# Mutating a minibinder against a RICIN domain-containing protein

The target is a RICIN domain-containing protein from Nonomuraea, possibly just one domain of it. Its binding site is made mostly of loops, with some strand residues among them.

Target sequence: MAETTRSFTRGAGAIAGALLAVSAVTPPAAVAAAAAAVALPQPGSDDRGDFYSIVAEHSDLAITAQTHGPRPLGMVQAPMGGRTTQQWRVVRWGHAWVLVNRHSGLCAAIPREPHARLVQDVCGRYGRVNPRALWHADRPGVLSGRPVMWRSAFNKECIDVFGRSHDHYTIVQHHRCHRDENQVFRLVPVTGS

Starting binder, 63 residues: MKRIDFTFKVIQNGKIKSFPVVVFKFKGEVDYYIENYDELTKEHKKEFEKIYKKIKKYALKLK

Structure prediction before any mutation:
């Protein structure tokens, strides 16, 4: 809970904001690290219109969070239908991104136990980002809708729709990067968010 | 991966509502996805869970 020119904000009241949001004057590196270490990913300076559907190029289906089932919950591709389970805040974190599900508040992440499914997990704790939730886009322009692969900063694998399937509700996994269209996704803005 | 697709149908407010369901076995584990689960009433969620338990037992026996 803290604020700076990059803003630690509202809800900051919950843990008061022991940043170091004492922020009259701060060393740039320490401030950046502290701001980046807030328990939740910090959205950019503009939160309106920051939700996106993440749409697979091969199938035109949206990454959709599971809301029930065995934990940790995963995600599937499904037709776009305006549901918050298909809406993601895409937040820059240094040279990487976190993908925060609007419905669950959890991030797309490499699972803590070894298995191939991509899972929903906490985005961060105690001011530190979850390293399993950090993704590199393989080219610039992702927020403008340019199709990209999302490569994990943790294990170097890519977000992948299993089996190149066009079927609705096919699971989303992490898999060796190969650049086929089932690993290529574009962001489609959610209007009115 | 093996999957079983079906539609869970209920009557809510005098209308038939259909909920697509996929039960899948992936790497030895059985899981499911059901579209719009939160729109089910509490009683229909219980009914779905009974059906899923039966389908899960079948799915665990696949290969």

The binder's Met1, Phe24 and Phe26 rest on the target's Ile171, while its Pro20, Val22, Tyr33 and Glu35 gather around the target's Tyr169. Its Asp31 and Glu35 form salt bridges with the target's Arg117 and Arg83, respectively.

Nothing here is measured: all structures and binding effects are computational predictions. Each variant is compared with the template, the best design so far.

## Phe24 to Met, Glu35 to Trp

Problem: Do these mutations give better predicted affinity than the template has?

Solution: No, far poorer. Strand residue Phe24 packs on the target's Ile171, and loop residue Glu35 pairs with its Arg83. Met gives up a ring and Trp a charge, and no reliable pose emerges. Either could be responsible.

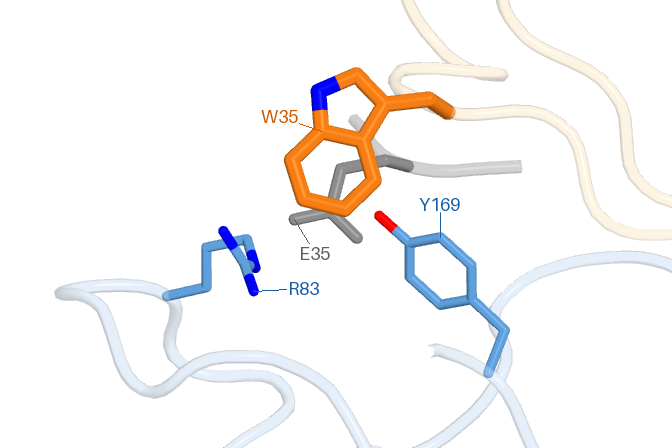
Glu35 to Trp near Arg83 and Tyr169, with the old side chain gray, the new one orange and target residues blue. Throughout, dashed lines are the polar contacts of just the one model drawn; only those that persist from model to model count as bonds in the text.

## Arg3 to Gln, Tyr33 to Phe, Tyr37 to Asp

Problem: Would this combination be expected to mature affinity?

Solution: No, it erodes predicted affinity severely. In the template, Arg3 hydrogen-bonds to the backbone of the target's His168, Tyr33 lies on its Thr64, Gln66, Val76 and Tyr169, and Tyr37 on its His68. The variant loses a charge, a hydroxyl and a ring at these respective positions, and its placement is uncertain.

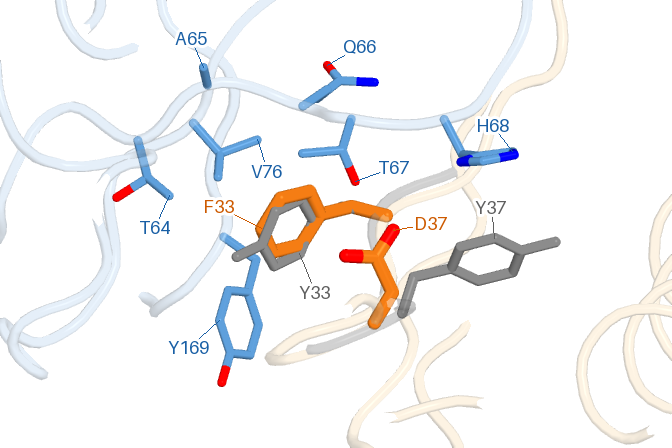
Tyr33 to Phe and Tyr37 to Asp, overlaid on the earlier pose near the target's Gln66, His68, Val76 and Tyr169.

## Arg3 to Glu, Asn36 to Glu, Asp38 to Thr

Problem: Would you predict a stronger or weaker binder from these loop mutations?

Solution: Much weaker, with no dependable pose. Asn36 and Asp38 only graze the target's Arg83 and His103. Arg3 has more to lose, since Glu cannot donate its hydrogen bond to the target's His168 backbone, but this variant does not isolate that effect.

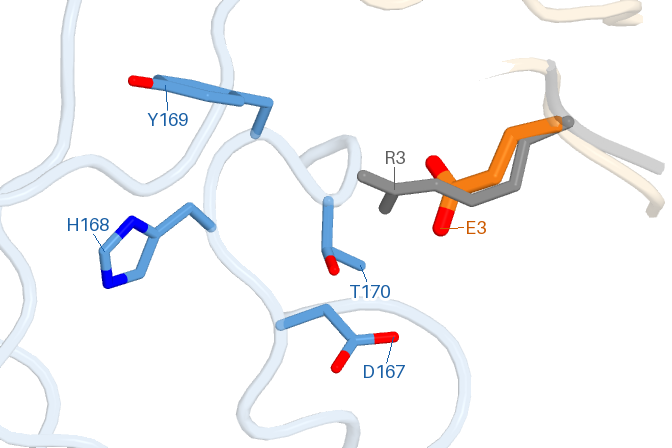
Arg3 to Glu, overlaid on the earlier pose beside target residues Asp167 to Thr170.

## Lys27 to Arg, Tyr37 to Phe

Problem: In predicted binding, is this variant an improvement or a regression?

Solution: Neither; it performs on par, and the template stays. Arg27, like Lys, only brushes the target's Ala116, and Phe37 packs on its His68 as Tyr does, suggesting that the hydroxyl is dispensable. The pose shifts, bringing binder Glu47 against the target's Leu20.

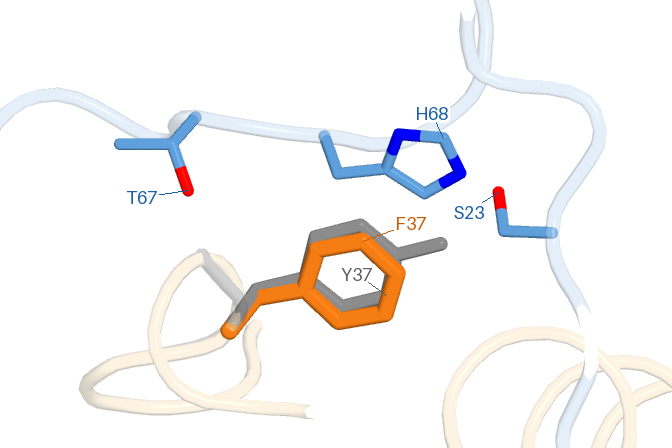
Tyr37 to Phe near the target's Thr67 and His68, with the old binder overlaid on the new pose.

## Tyr33 to Ser

Problem: Does this mutation give better predicted affinity?

Solution: No, far poorer, and the binder has no convincing placement. From its strand, Tyr33 spans the target's Thr64, Gln66, Val76 and Tyr169. Ser keeps a hydroxyl but is probably much too short to cover that surface.

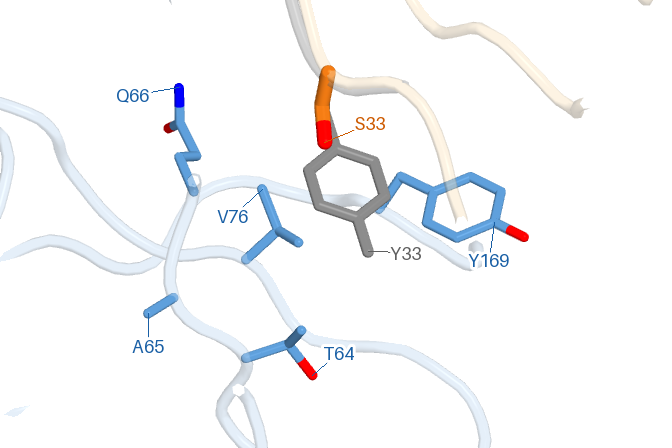
Tyr33 to Ser, overlaid on the earlier pose among the target's Thr64, Gln66, Val76 and Tyr169.

## Glu35 to Lys

Problem: Would this be an affinity-maturing mutation in the model?

Solution: No, it erodes predicted affinity and leaves the pose uncertain. Glu35 packs on the target's Tyr169 and forms a salt bridge with its Arg83. Lys reverses the charge, likely turning attraction to that arginine into repulsion.

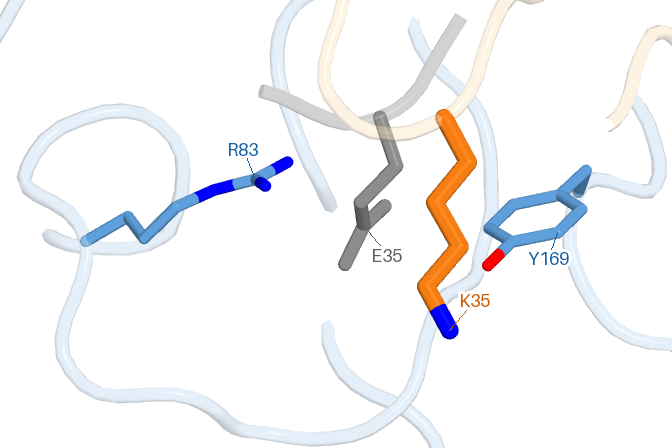
Glu35 to Lys beside the target's Arg83 and Tyr169.

## Arg3 to Lys, Glu35 to His, Ala59 to Val

Problem: Would you expect a stronger or weaker binder?

Solution: Much weaker, by prediction, with no trustworthy pose. Helix residue Ala59 has no steady target contact. Lys3 may not reproduce Arg's bond to the target's His168, and His35 removes the acid paired with its Arg83. These effects cannot be separated.

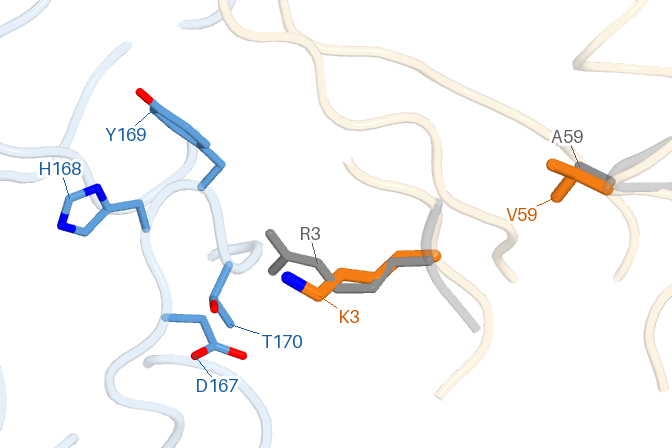
Arg3 to Lys, from the variant also carrying Ala59 to Val, overlaid on the earlier pose near the target's His168 and Tyr169.

## Phe24 to Ala, Glu35 to Tyr

Problem: Is this variant a predicted improvement or regression?

Solution: A large regression, without a reliable pose. Ala24 offers little to pack on the target's Ile171, and Tyr35 cannot form a salt bridge with its Arg83. Both losses plausibly contribute.

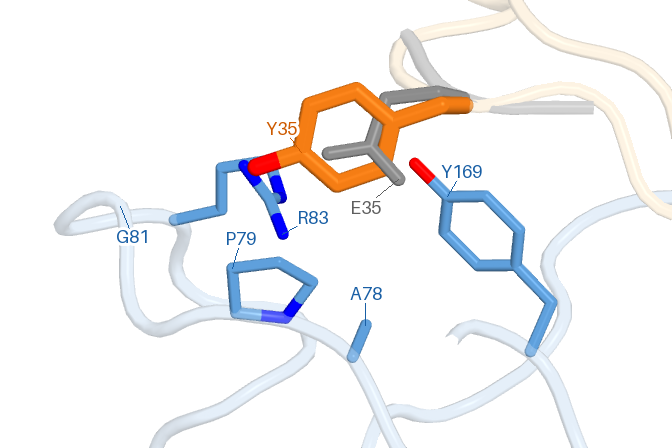
Glu35 to Tyr, overlaid on the earlier pose near the target's Ala78, Pro79, Arg83 and Tyr169.

## Glu29 to Lys, Ile51 to Phe

Problem: Do these mutations give better predicted affinity?

Solution: Yes, and this variant becomes the template. Strand residue Glu29 has no steady target contact, whereas Lys29 packs on the target's His115. Helix position 51 makes no lasting contact either way. As the pose shifts, binder Phe24 reaches the target's Arg117, and binder Phe26 gains packing on Gln173 and a backbone hydrogen bond to His115. This broader grip may explain the gain, though neither mutation can be credited alone.

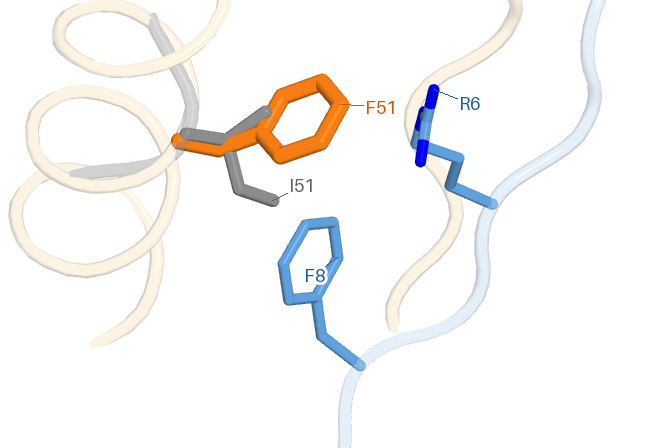
Ile51 to Phe with the target's Arg6 and Phe8, the old binder overlaid on the new pose.

## Tyr32 to Asp, Lys45 to Phe

Problem: Would this pair be expected to mature affinity?

Solution: No, it erodes predicted affinity. Strand residue Tyr32 covers the target's His68, Gly69 and Pro70. Asp keeps the backbone bond to the target's Gln66 and adds hydrogen bonds to Gln66 and Arg117, but loses that packing. The pose shifts, and binder Phe26 loses its packing on Arg117 and Gln173 and its bond to His115. Helix position 45 stays out of steady contact. The new polar bonds apparently fail to repay the losses.

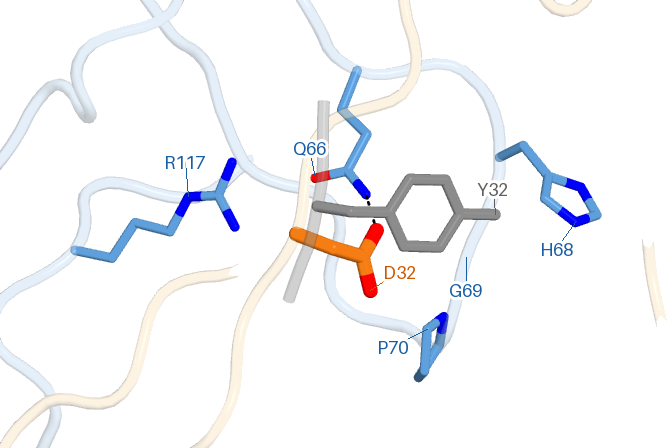
Tyr32 to Asp among the target's Gln66, His68, Gly69, Pro70 and Arg117.

## Arg3 to Trp, Tyr37 to Arg, Glu43 to Leu

Problem: Would you predict a stronger or weaker binder?

Solution: Much weaker, and no pose is convincing. Bulky Trp replaces the Arg bonded to the target's His168, and charged Arg replaces the ring on its His68. Helix residue Glu43 has no steady contact, so the other mutations are the likelier causes.

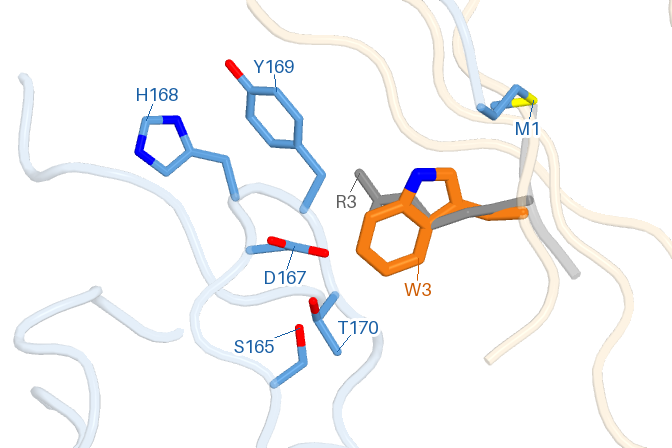
Arg3 to Trp, overlaid on the earlier pose near the target's Asp167, His168, Tyr169 and Thr170.

## Lys27 to Gln

Problem: Is this variant a predicted improvement or regression?

Solution: An improvement, and the new template. Both side chains pack from this loop onto the target's His115 and Ala116. Lys27 makes a backbone hydrogen bond to His115; Gln27 instead bonds to the backbone of Ala116. A neutral amide probably suits this exposed backbone better than a positive charge. The gain comes despite binder Glu35 losing packing on Arg83 and binder Glu49 losing a bond to His68.

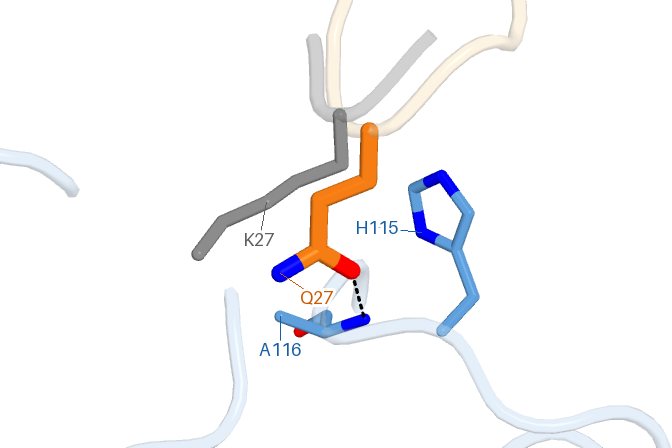
Lys27 to Gln against the target's His115 and Ala116.

## Glu35 to His, Asn36 to Asp

Problem: Do these mutations give better predicted affinity?

Solution: Yes, and both carry forward. His35 gives up the salt bridge to the target's Arg83 and packs on its Tyr169. Asp36 takes over the bridge, where Asn merely grazes Arg83. In the shifted pose, binder Glu39 also pairs with Arg83, and binder Ile34 and Asp38 bond to His68 and Thr67, respectively, while Tyr32 and Tyr33 shed some contacts.

The earlier variants at position 35 all remove its acid without supplying another. We can infer that Arg83 favors a nearby acid, which need not sit at 35.

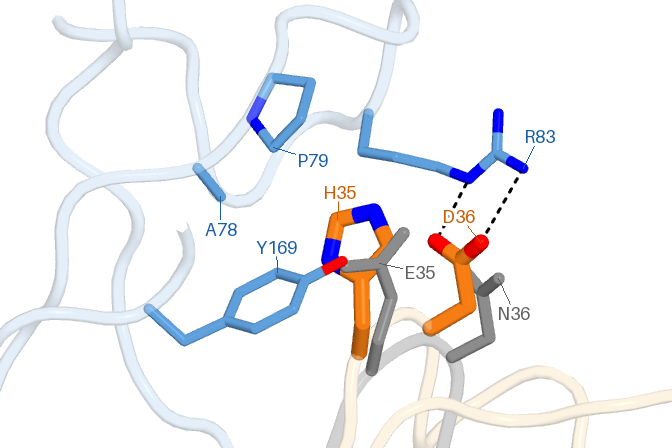
Glu35 to His and Asn36 to Asp near the target's Arg83 and Tyr169.

## Ile34 to Val, Asp38 to Glu, Leu60 to Lys

Problem: Would this combination be expected to mature affinity?

Solution: Yes, it matures predicted affinity and becomes the template. Glu38 keeps Asp's hydrogen bond and packing with the target's Thr67, but packs on its His103 instead of bonding to it. Strand position 34 loses its backbone bond to the target's His68, and helix position 60 has no steady contact either way. The pose shifts, costing binder Arg3 a bond to Thr170. These contacts do not explain the gain.

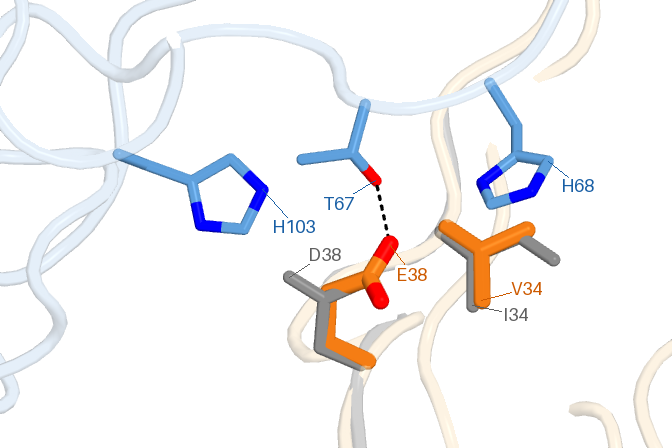
Asp38 to Glu and Ile34 to Val near the target's Thr67, His68 and His103, with the old binder overlaid on the new pose.

## Val22 to Ala, Tyr58 to Glu

Problem: Would you predict a stronger or weaker binder?

Solution: Weaker, so the template stays. Strand residue Val22 packs on the target's Tyr169, which the smaller Ala hardly reaches. That loss is a plausible cause, although the pose shifts and binder Phe26 regains Gln173. Position 58 has no steady target contact, but its mutation could affect the binder's helix.

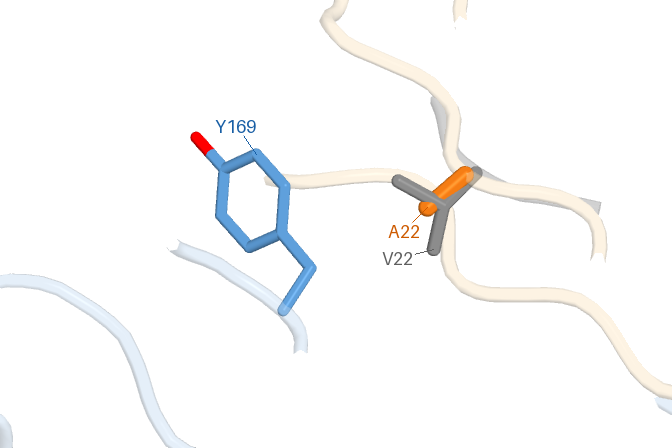
Val22 to Ala beside the target's Tyr169.

## Asn13 to Asp, Ile16 to Leu

Problem: Is this variant a predicted improvement or regression?

Solution: Neither; it performs on par, and the template stays. The pose shifts, but neither loop position 13 nor strand position 16 holds a target contact before or after.

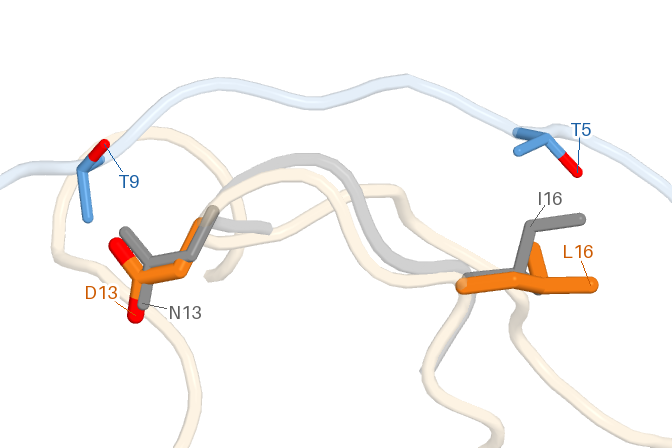
Asn13 to Asp and Ile16 to Leu with the target's Thr5 and Thr9, the old binder overlaid on the new pose.

## What the predictions favor

The best design carries Lys27 to Gln, Glu29 to Lys, Ile34 to Val, Glu35 to His, Asn36 to Asp, Asp38 to Glu, Ile51 to Phe and Leu60 to Lys. It is predicted to bind far better than the start, with a confidently modelled interface.

Final sequence: MKRIDFTFKVIQNGKIKSFPVVVFKFQGKVDYYVHDYEELTKEHKKEFEKFYKKIKKYAKKLK

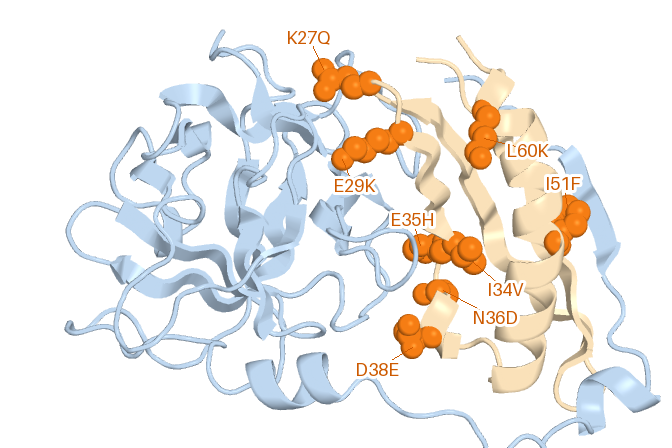
The final complex, with the target pale blue, the binder pale orange and side chains that differ from the start as orange spheres.

The predictions favor broad packing: binder Met1, Phe24 and Phe26 on the target's Ile171; Pro20, Val22, Tyr33 and His35 around its Tyr169; and aromatic rings at 32 and 37 on its His68.

Around that packing, they favor binder acids facing the target's arginines: Asp31 for Arg117, and Asp36 and Glu39 for Arg83. Binder Gln27 and Lys29 suit the target's His115 loop, and Glu38 bonds to its Thr67. Binder Arg3, bonded to the target's His168 backbone, seems worth keeping, although it is never mutated alone.

They disfavor shrinking Tyr33 and removing the acid facing Arg83 without a replacement. With less certainty, since other mutations come along, they also disfavor shrinking Val22 or Phe24 and trading the rings at 32 or 37 for charged side chains.